# A minibinder against an AtuA-like ferredoxin-fold domain

The binder covered a face of β-strands and adjoining loops on a bacterial AtuA-like ferredoxin-fold domain-containing protein. This surface was largely hydrophobic in the middle, with charged and polar side chains around it. Every structure and binding outcome described here came from computational prediction, not from measurement.

Target sequence: MKKLYDIAHSRAGDKGNTLMLSLIPYNEQDYQLLCEKITAEKVKKHLEGIVEGKVIRYELPNISALQFVCYNAMGGGVTTSLSIDTHGKSLSYALLEMKVDM

Starting binder, 77 residues: QSLFEQFLKLAEKLVKLIEKIKKENEKKAKKGGGKPPRFTLEQRIQIMDVLMEMLEVAIEMEEKHGIPDPSFFLMLQ

Here is the predicted structure of the unmutated complex.
């Protein structure tokens, strides 16, 4: 059992309340494993304290990467939004804390 | 200026980046005497960074104009 930070790179971006998270395995050989294990449903569950809306996963096989779009993230008022913005890099770290059975 | 112009500029940036990467990889393959390497981790990150910029613009277009998700991901799927 490993965590994603051992095997993949992630970067966070946002537009309004929509959170974007990339997931790029260091080794392309791990791409199919990530496709199998790191589903939109699992990401939604893992981040449900932050993401209130749906999570859509895009597969980018030509670069062996996954892209998540998380709607209605960063929740309610200004204080919550500023906290999420302040920890923008930590949102990619939050994704990378997910466990992978390998 | 406009969201469409921003998107088209980023699409041009993406095409140029991919062309540059392919040329770099072709040089490595010729020097190494073998087939071209797949994209390196650093090259994949560079491409994804441009795609994320495009996605930011596409999300804004969707919010302001009701335009569906951009088809640029279809080029890579």
């Amino acid at each position: 059992m490993k965590k994603l930070y051992d095997i993949a790179h992630s970067r966070a971006g946002d537009k309004g309340n929509t959170l974007m998270l990339s997931l790029i395995p260091y080794n392309e050989q791990d791409y199919q494993l990530l496709c199998e294990k790191i589903t939109a449903e699992k990401v939604k569950k893992h981040l449900e304290g932050i993401v209130e809306g749906k999570v859509i996963r895009y597969e980018l096989p030509n670069i062996s990467a996954l892209q998540f779009v998380c709607y209605n993230a960063m929740g309610g008022g200004v204080t919550t939004s500023l906290s999420i913005d302040t920890h923008g890099k930590s949102l990619s770290y939050a994704l990378l804390e997910m466990k992978v059975d390998m | 200026q406009s969201l469409f112009e921003q998107f088209l500029k980023l699409a041009e940036k993406l095409v140029k980046l991919i062309e540059k990467i392919k040329k770099e990889n072709e040089k490595k393959a010729k020097k190494g005497g073998g087939k071209p390497p797949r994209f390196t981790l650093e090259q994949r990150i560079q491409i994804m960074d441009v795609l994320m910029e495009m996605l930011e613009v596409a999300i804004e277009m969707e919010e302001k104009h009701g335009i569906p998700d951009p088809s640029f991901f279809l080029m890579l799927q």

The binder's second helix lay across the strands, flanked by the preceding loop and the third helix. Each design was built from the best design so far and compared with it. Replacements always refer to binder residues.

## The start of helix 2 and the preceding loop

R44→L + L55→S + D69→N + L76→F was predicted to weaken binding greatly. R44, early in helix 2, had rested against target I24 and I63 and hydrogen-bonded to the backbone of target P25, Y26 and S64. Leucine, which has no polar tip, kept only I24. Further along, S55 gained a hydrogen bond to target Q67 but lost V69, while in helix 3 N69 touched target Y58 without the former hydrogen bond. Position 76 made no steady contact either way. Losing the arginine's bonds was a plausible cause, though not an isolated one.

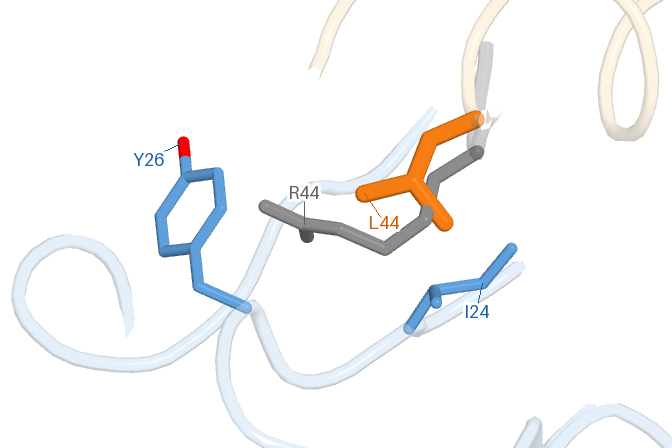
R44→L near target I24 and Y26, with the old binder laid onto the new pose (old side chain gray, new one orange, target residues blue). Dashes in these pictures mark polar contacts in a single prediction; the text follows the consensus of the predictions, so the two can differ.

With R44→P + D49→L, both in helix 2, predicted binding was sharply reduced. The binder could not be placed reliably on the target, so its new contacts were unknown. Proline cannot supply the arginine's hydrogen bonds and tends to disrupt helices, and leucine cannot reproduce the salt bridge from D49 to target R11.

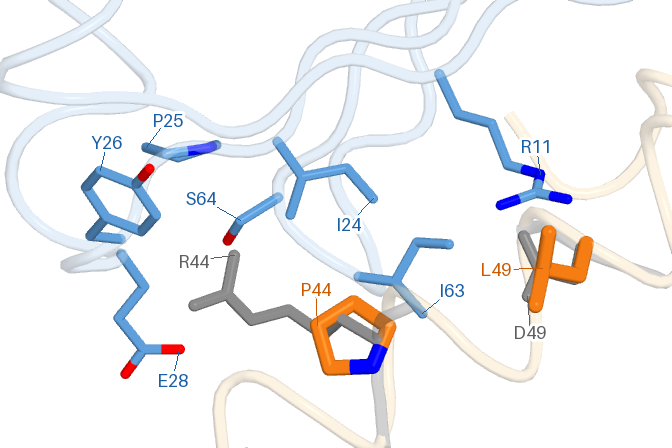
R44→P + D49→L with target R11, I24, P25, Y26, E28, I63 and S64.

R38→E + F39→A, in the loop, was predicted to be damaging. R38 had formed a salt bridge with target E28, and glutamate put a like charge there instead. Alanine lost the contact that the F39 ring had made with target I63. Repulsion, lost hydrophobic contact or both could have been responsible.

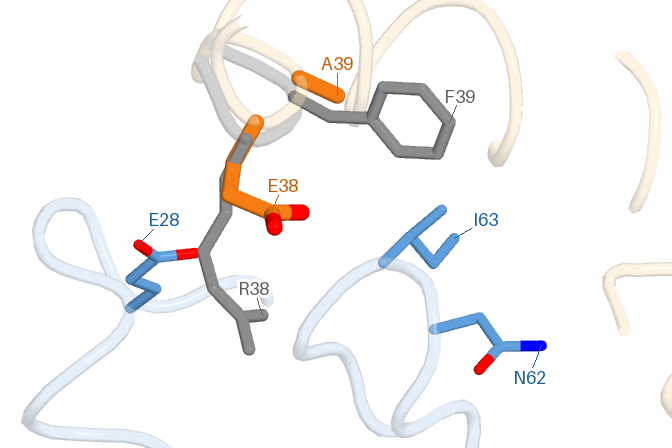
R38→E + F39→A beside target E28, N62 and I63.

R38→G + I45→V + M52→L + E56→T was predicted to diminish binding. Glycine gave up the salt bridge to target E28, although the backbone of F39 gained a hydrogen bond to that residue. Along helix 2, position 45 shifted from target H9 to R11, and position 56 from target M20 to K15. M52 had lain against target R11, A12 and M20, whereas the shorter, branched leucine only grazed the surface, suggesting that methionine's reach was useful.

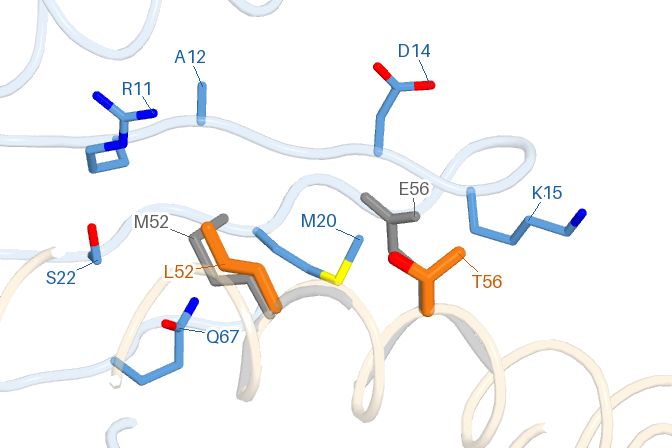
M52→L + E56→T with target R11, A12, D14, K15, M20, S22 and Q67.

A large loss of binding was predicted for R38→K + L41→I + R44→S + I45→T. Despite its positive charge, K38 lay against target N27 and made no salt bridge with E28. At the start of helix 2, I41 moved from target Y26 to H9, and T45 scarcely reached R11. S44 touched target I24 and hydrogen-bonded to H9, but was probably too short for the backbone groups that arginine had held.

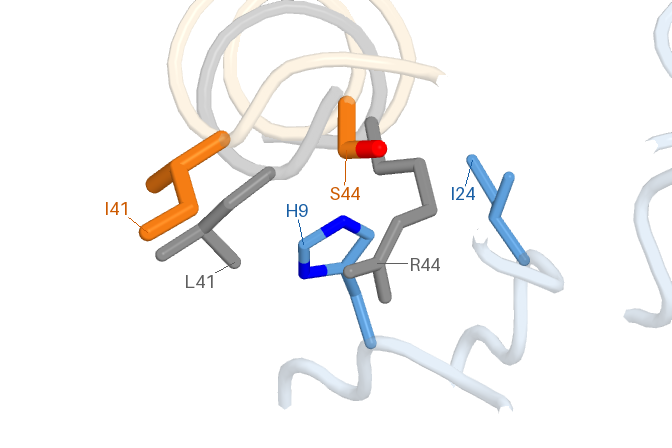
R44→S + L41→I near target H9 and I24, with the old binder laid onto the new pose.

R44→F + F73→N was predicted to be severely damaging, and no dependable binding arrangement emerged. Phenylalanine has no side-chain hydrogen-bond donors to stand in for arginine's. In helix 3, the small, polar asparagine replaced a ring that had covered target Y58, L60 and Q67, so two separate parts of the interface were probably compromised.

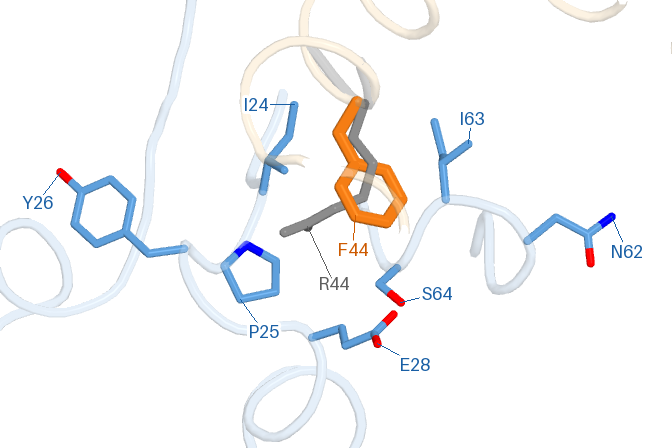
R44→F laid onto the earlier design's pose, with target I24, P25, Y26, E28, N62, I63 and S64.

F39→H + L76→W left predicted binding essentially unchanged. Histidine only brushed target I63, where phenylalanine had sat firmly, and W76 in helix 3 made slight contact with target N62. Binder L74 gained contacts with target L60 and Q67. Either the loop's phenylalanine mattered little or these gains offset its loss. The replacements were not kept.

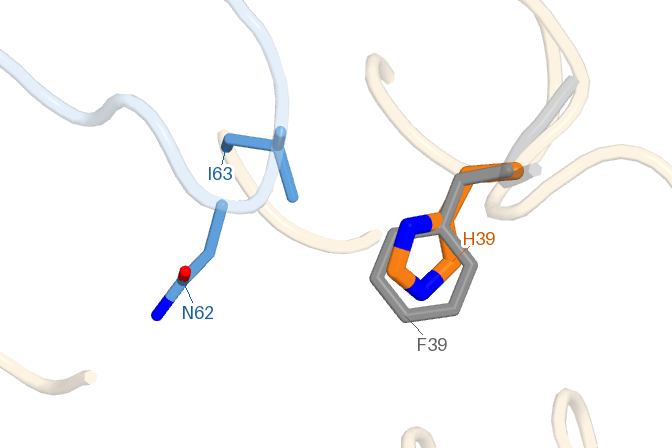
F39→H next to target N62 and I63.

## Helix 2 along the strands

K28→E + I45→V + M48→I + D69→V was predicted to be tolerated, with no clear gain, and was not carried forward. Binder position 28, in helix 1, had no steady target contact. V45 traded target H9 for R11. I48 kept target S22 and I24 and exchanged L60 for R11 and I63, so another aliphatic side chain appeared to suit this central site. Binder V69 lay against target Y58 in place of the aspartate's hydrogen bond.

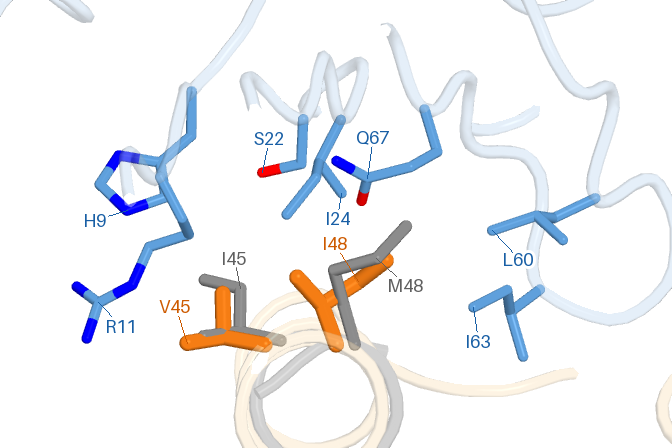
M48→I + I45→V among target H9, R11, S22, I24, L60, I63 and Q67.

Predicted binding was also about the same with E62→D + E63→A, at the far end of helix 2. Binder E62 had only skimmed target Y71, and E63 target K15 and T18. The shorter side chains made no steady contact, which suggested that these fringe positions had contributed little. The starting binder remained the best design so far.

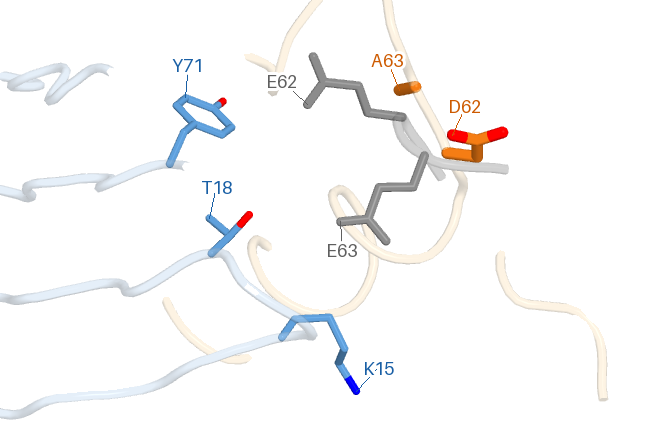
E62→D + E63→A near target K15, T18 and Y71.

M48→F + I59→A + E63→D + M75→E was predicted to weaken binding. F48 kept the methionine's partners and added target I63, A65, L66 and Q67. However, binder L55 lost target M20, Q67 and V69, and A59 retained target K15 but not T18 or M20. D63 remained marginal, and position 75 in helix 3 made no steady contact. The bulky ring may have lifted the helix, or alanine may have left a gap. A wider reach at one position did not mean a better design.

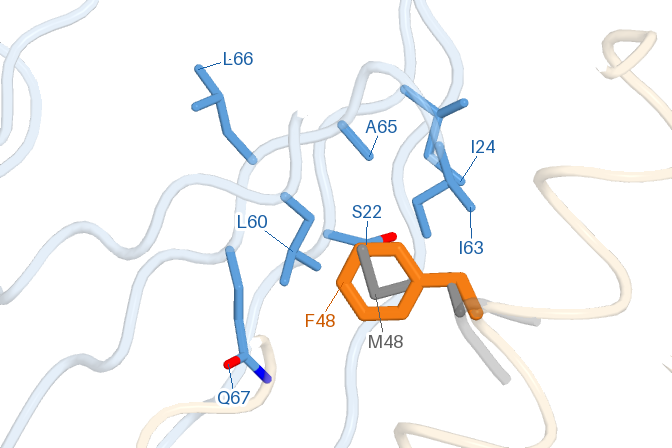
M48→F against target S22, I24, L60, I63, A65, L66 and Q67.

## The target edge around H9, Y26 and E28

For R38→K + L41→Q, predicted binding was reduced. Lysine again failed to form the salt bridge with target E28, perhaps lacking arginine's reach and broad charged tip. Q41 still met target Y26, but offered the ring a more polar partner than leucine had. Binder R44, though not replaced, lost its hydrogen bond to the backbone of target S64.

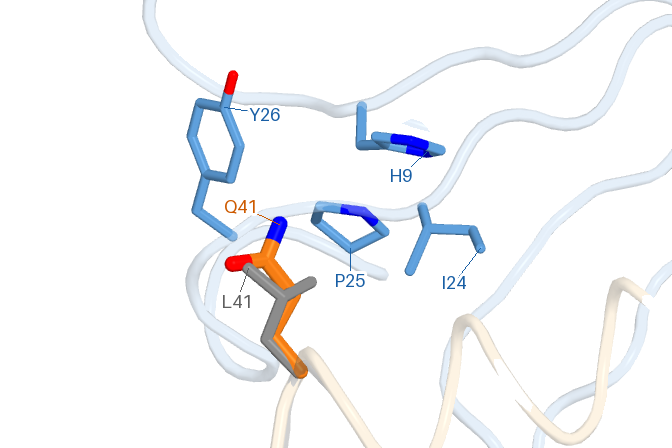
L41→Q beside target H9, I24, P25 and Y26.

L41→Y + R44→M was predicted to diminish binding greatly. Tyrosine kept target Y26 and added contact and a hydrogen bond with H9. Methionine, although long and flexible, touched only target I24 and made none of the arginine's backbone bonds. That loss probably outweighed anything the new ring offered.

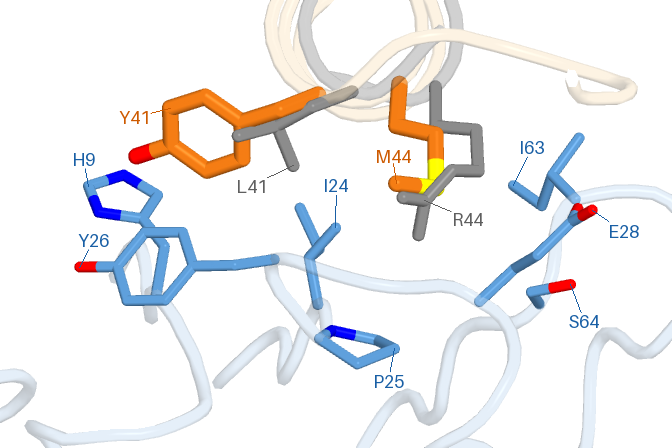
R44→M + L41→Y with target H9, I24, P25, Y26, E28, I63 and S64.

Predicted binding fell steeply with F39→M + R44→F. The complex was too uncertain to show whether M39 still reached target I63. Since histidine had been tolerated at position 39, suspicion fell mainly on the loss of R44.

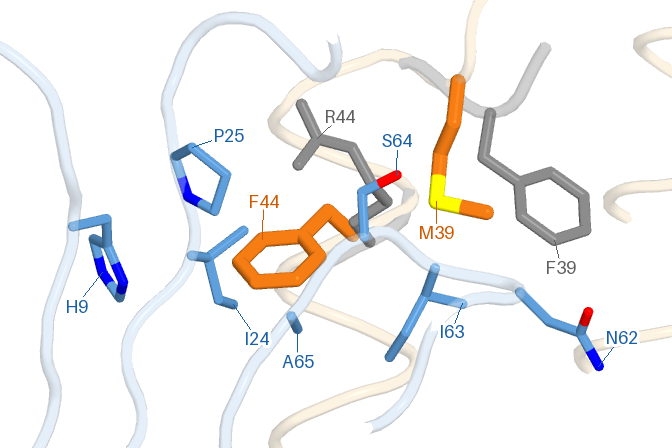
R44→F + F39→M laid onto the earlier design's pose, with target H9, I24, P25, N62, I63, S64 and A65.

L41→F + E56→A + D69→V + Q77→N was predicted to strengthen binding, and became the best design so far. Where leucine had met only target Y26, F41 spread across H9, I24, P25 and Y26, and binder I45 added target R11. A56 touched target K15 as well as M20, binder V69 lay against target Y58, and the terminal N77 just reached target E59. The broad ring filling the site beside an intact R44 was an appealing explanation, but no design tested it alone.

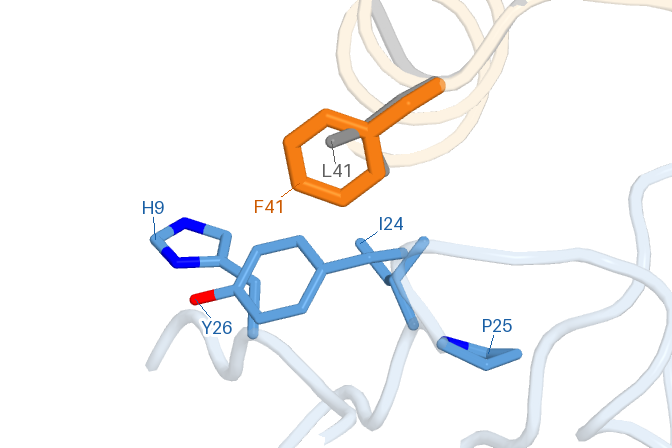
L41→F against target H9, I24, P25 and Y26.

## The target's K15 and Y58 flanks and central patch

E60→D + P70→K was predicted to boost binding further, and both replacements were carried forward. Late in helix 2, aspartate preserved the salt bridge with target K15 and also nestled against that residue. In helix 3, K70 lay against target Y58, which proline had hardly reached. A closer charge pair and lysine's long aliphatic stem against the ring may both have helped.

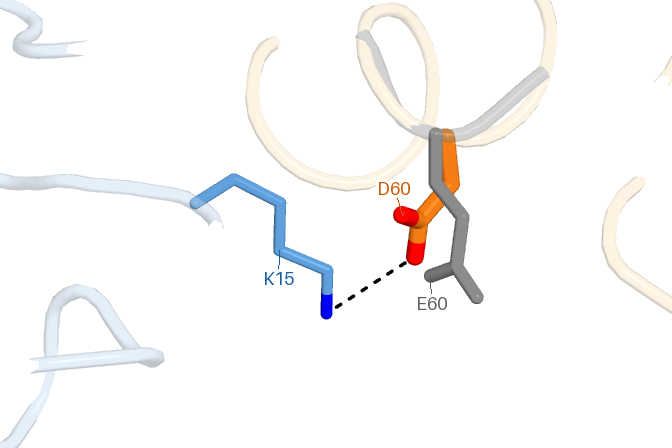
E60→D next to target K15.

R44→P + L51→W + D60→E + F73→Y was predicted to be highly damaging and was not kept. P44 lost the backbone hydrogen bonds and only grazed target I24 and I63, while binder F41 came away from target I24 and P25. W51, in mid-helix 2, added target Q67 to its contact with L60, and E60 kept the salt bridge to target K15. Y73 lost target Q67 but hydrogen-bonded to the backbone of E59. These new contacts apparently could not make up for the disruption around position 44.

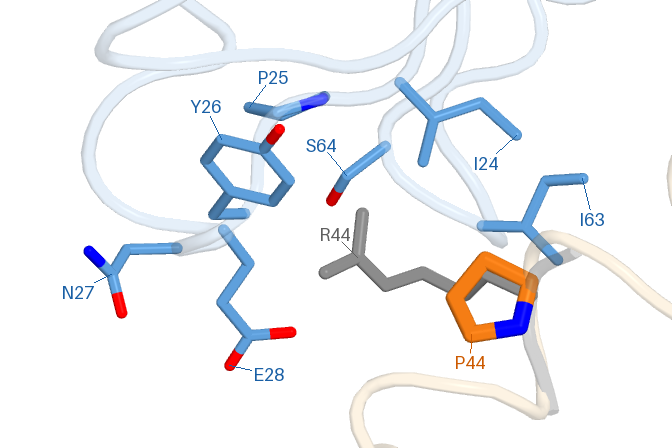
R44→P with target I24, P25, Y26, N27, E28, I63 and S64.

## The whole interface

The best design overall carried L41→F + E56→A + E60→D + D69→V + P70→K + Q77→N. Its predicted binding was greatly improved over the start, and its interface was modelled with confidence.

Final binder: QSLFEQFLKLAEKLVKLIEKIKKENEKKAKKGGGKPPRFTFEQRIQIMDVLMEMLAVAIDMEEKHGIPVKSFFLMLN

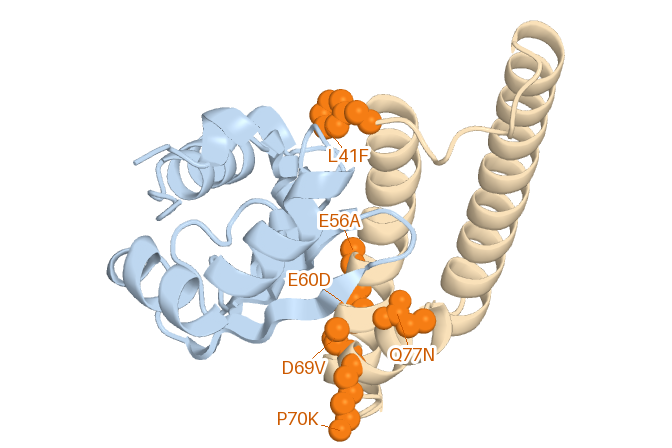
The final complex, with the target pale blue, the binder pale orange and side chains that differ from the start as orange spheres.

The predictions most consistently favored arginine at binder position 44, bonded to the backbone of target P25, Y26 and S64. Every design with leucine, proline, serine, phenylalanine or methionine there fared far worse, although each carried other replacements too. Designs lacking R38 and its salt bridge to target E28 also fared worse, even with lysine.

Across the middle, the favored design presented a hydrophobic stripe: F41 over target H9 and I24 to Y26, followed by I45, M48, L51, M52, L55 and I59 along the strands, with F73 over target Y58, L60 and Q67. Acidic D49 and D60 paired with target R11 and K15, while binder V69 and K70 offered aliphatic surface to target Y58. Binder positions 39, 62, 63 and 76 appeared more forgiving.

Beyond keeping both arginines, the predictions argued, more tentatively, against an acid facing target E28, a bulky ring at position 48, and shorter side chains at 52, 55 or 59.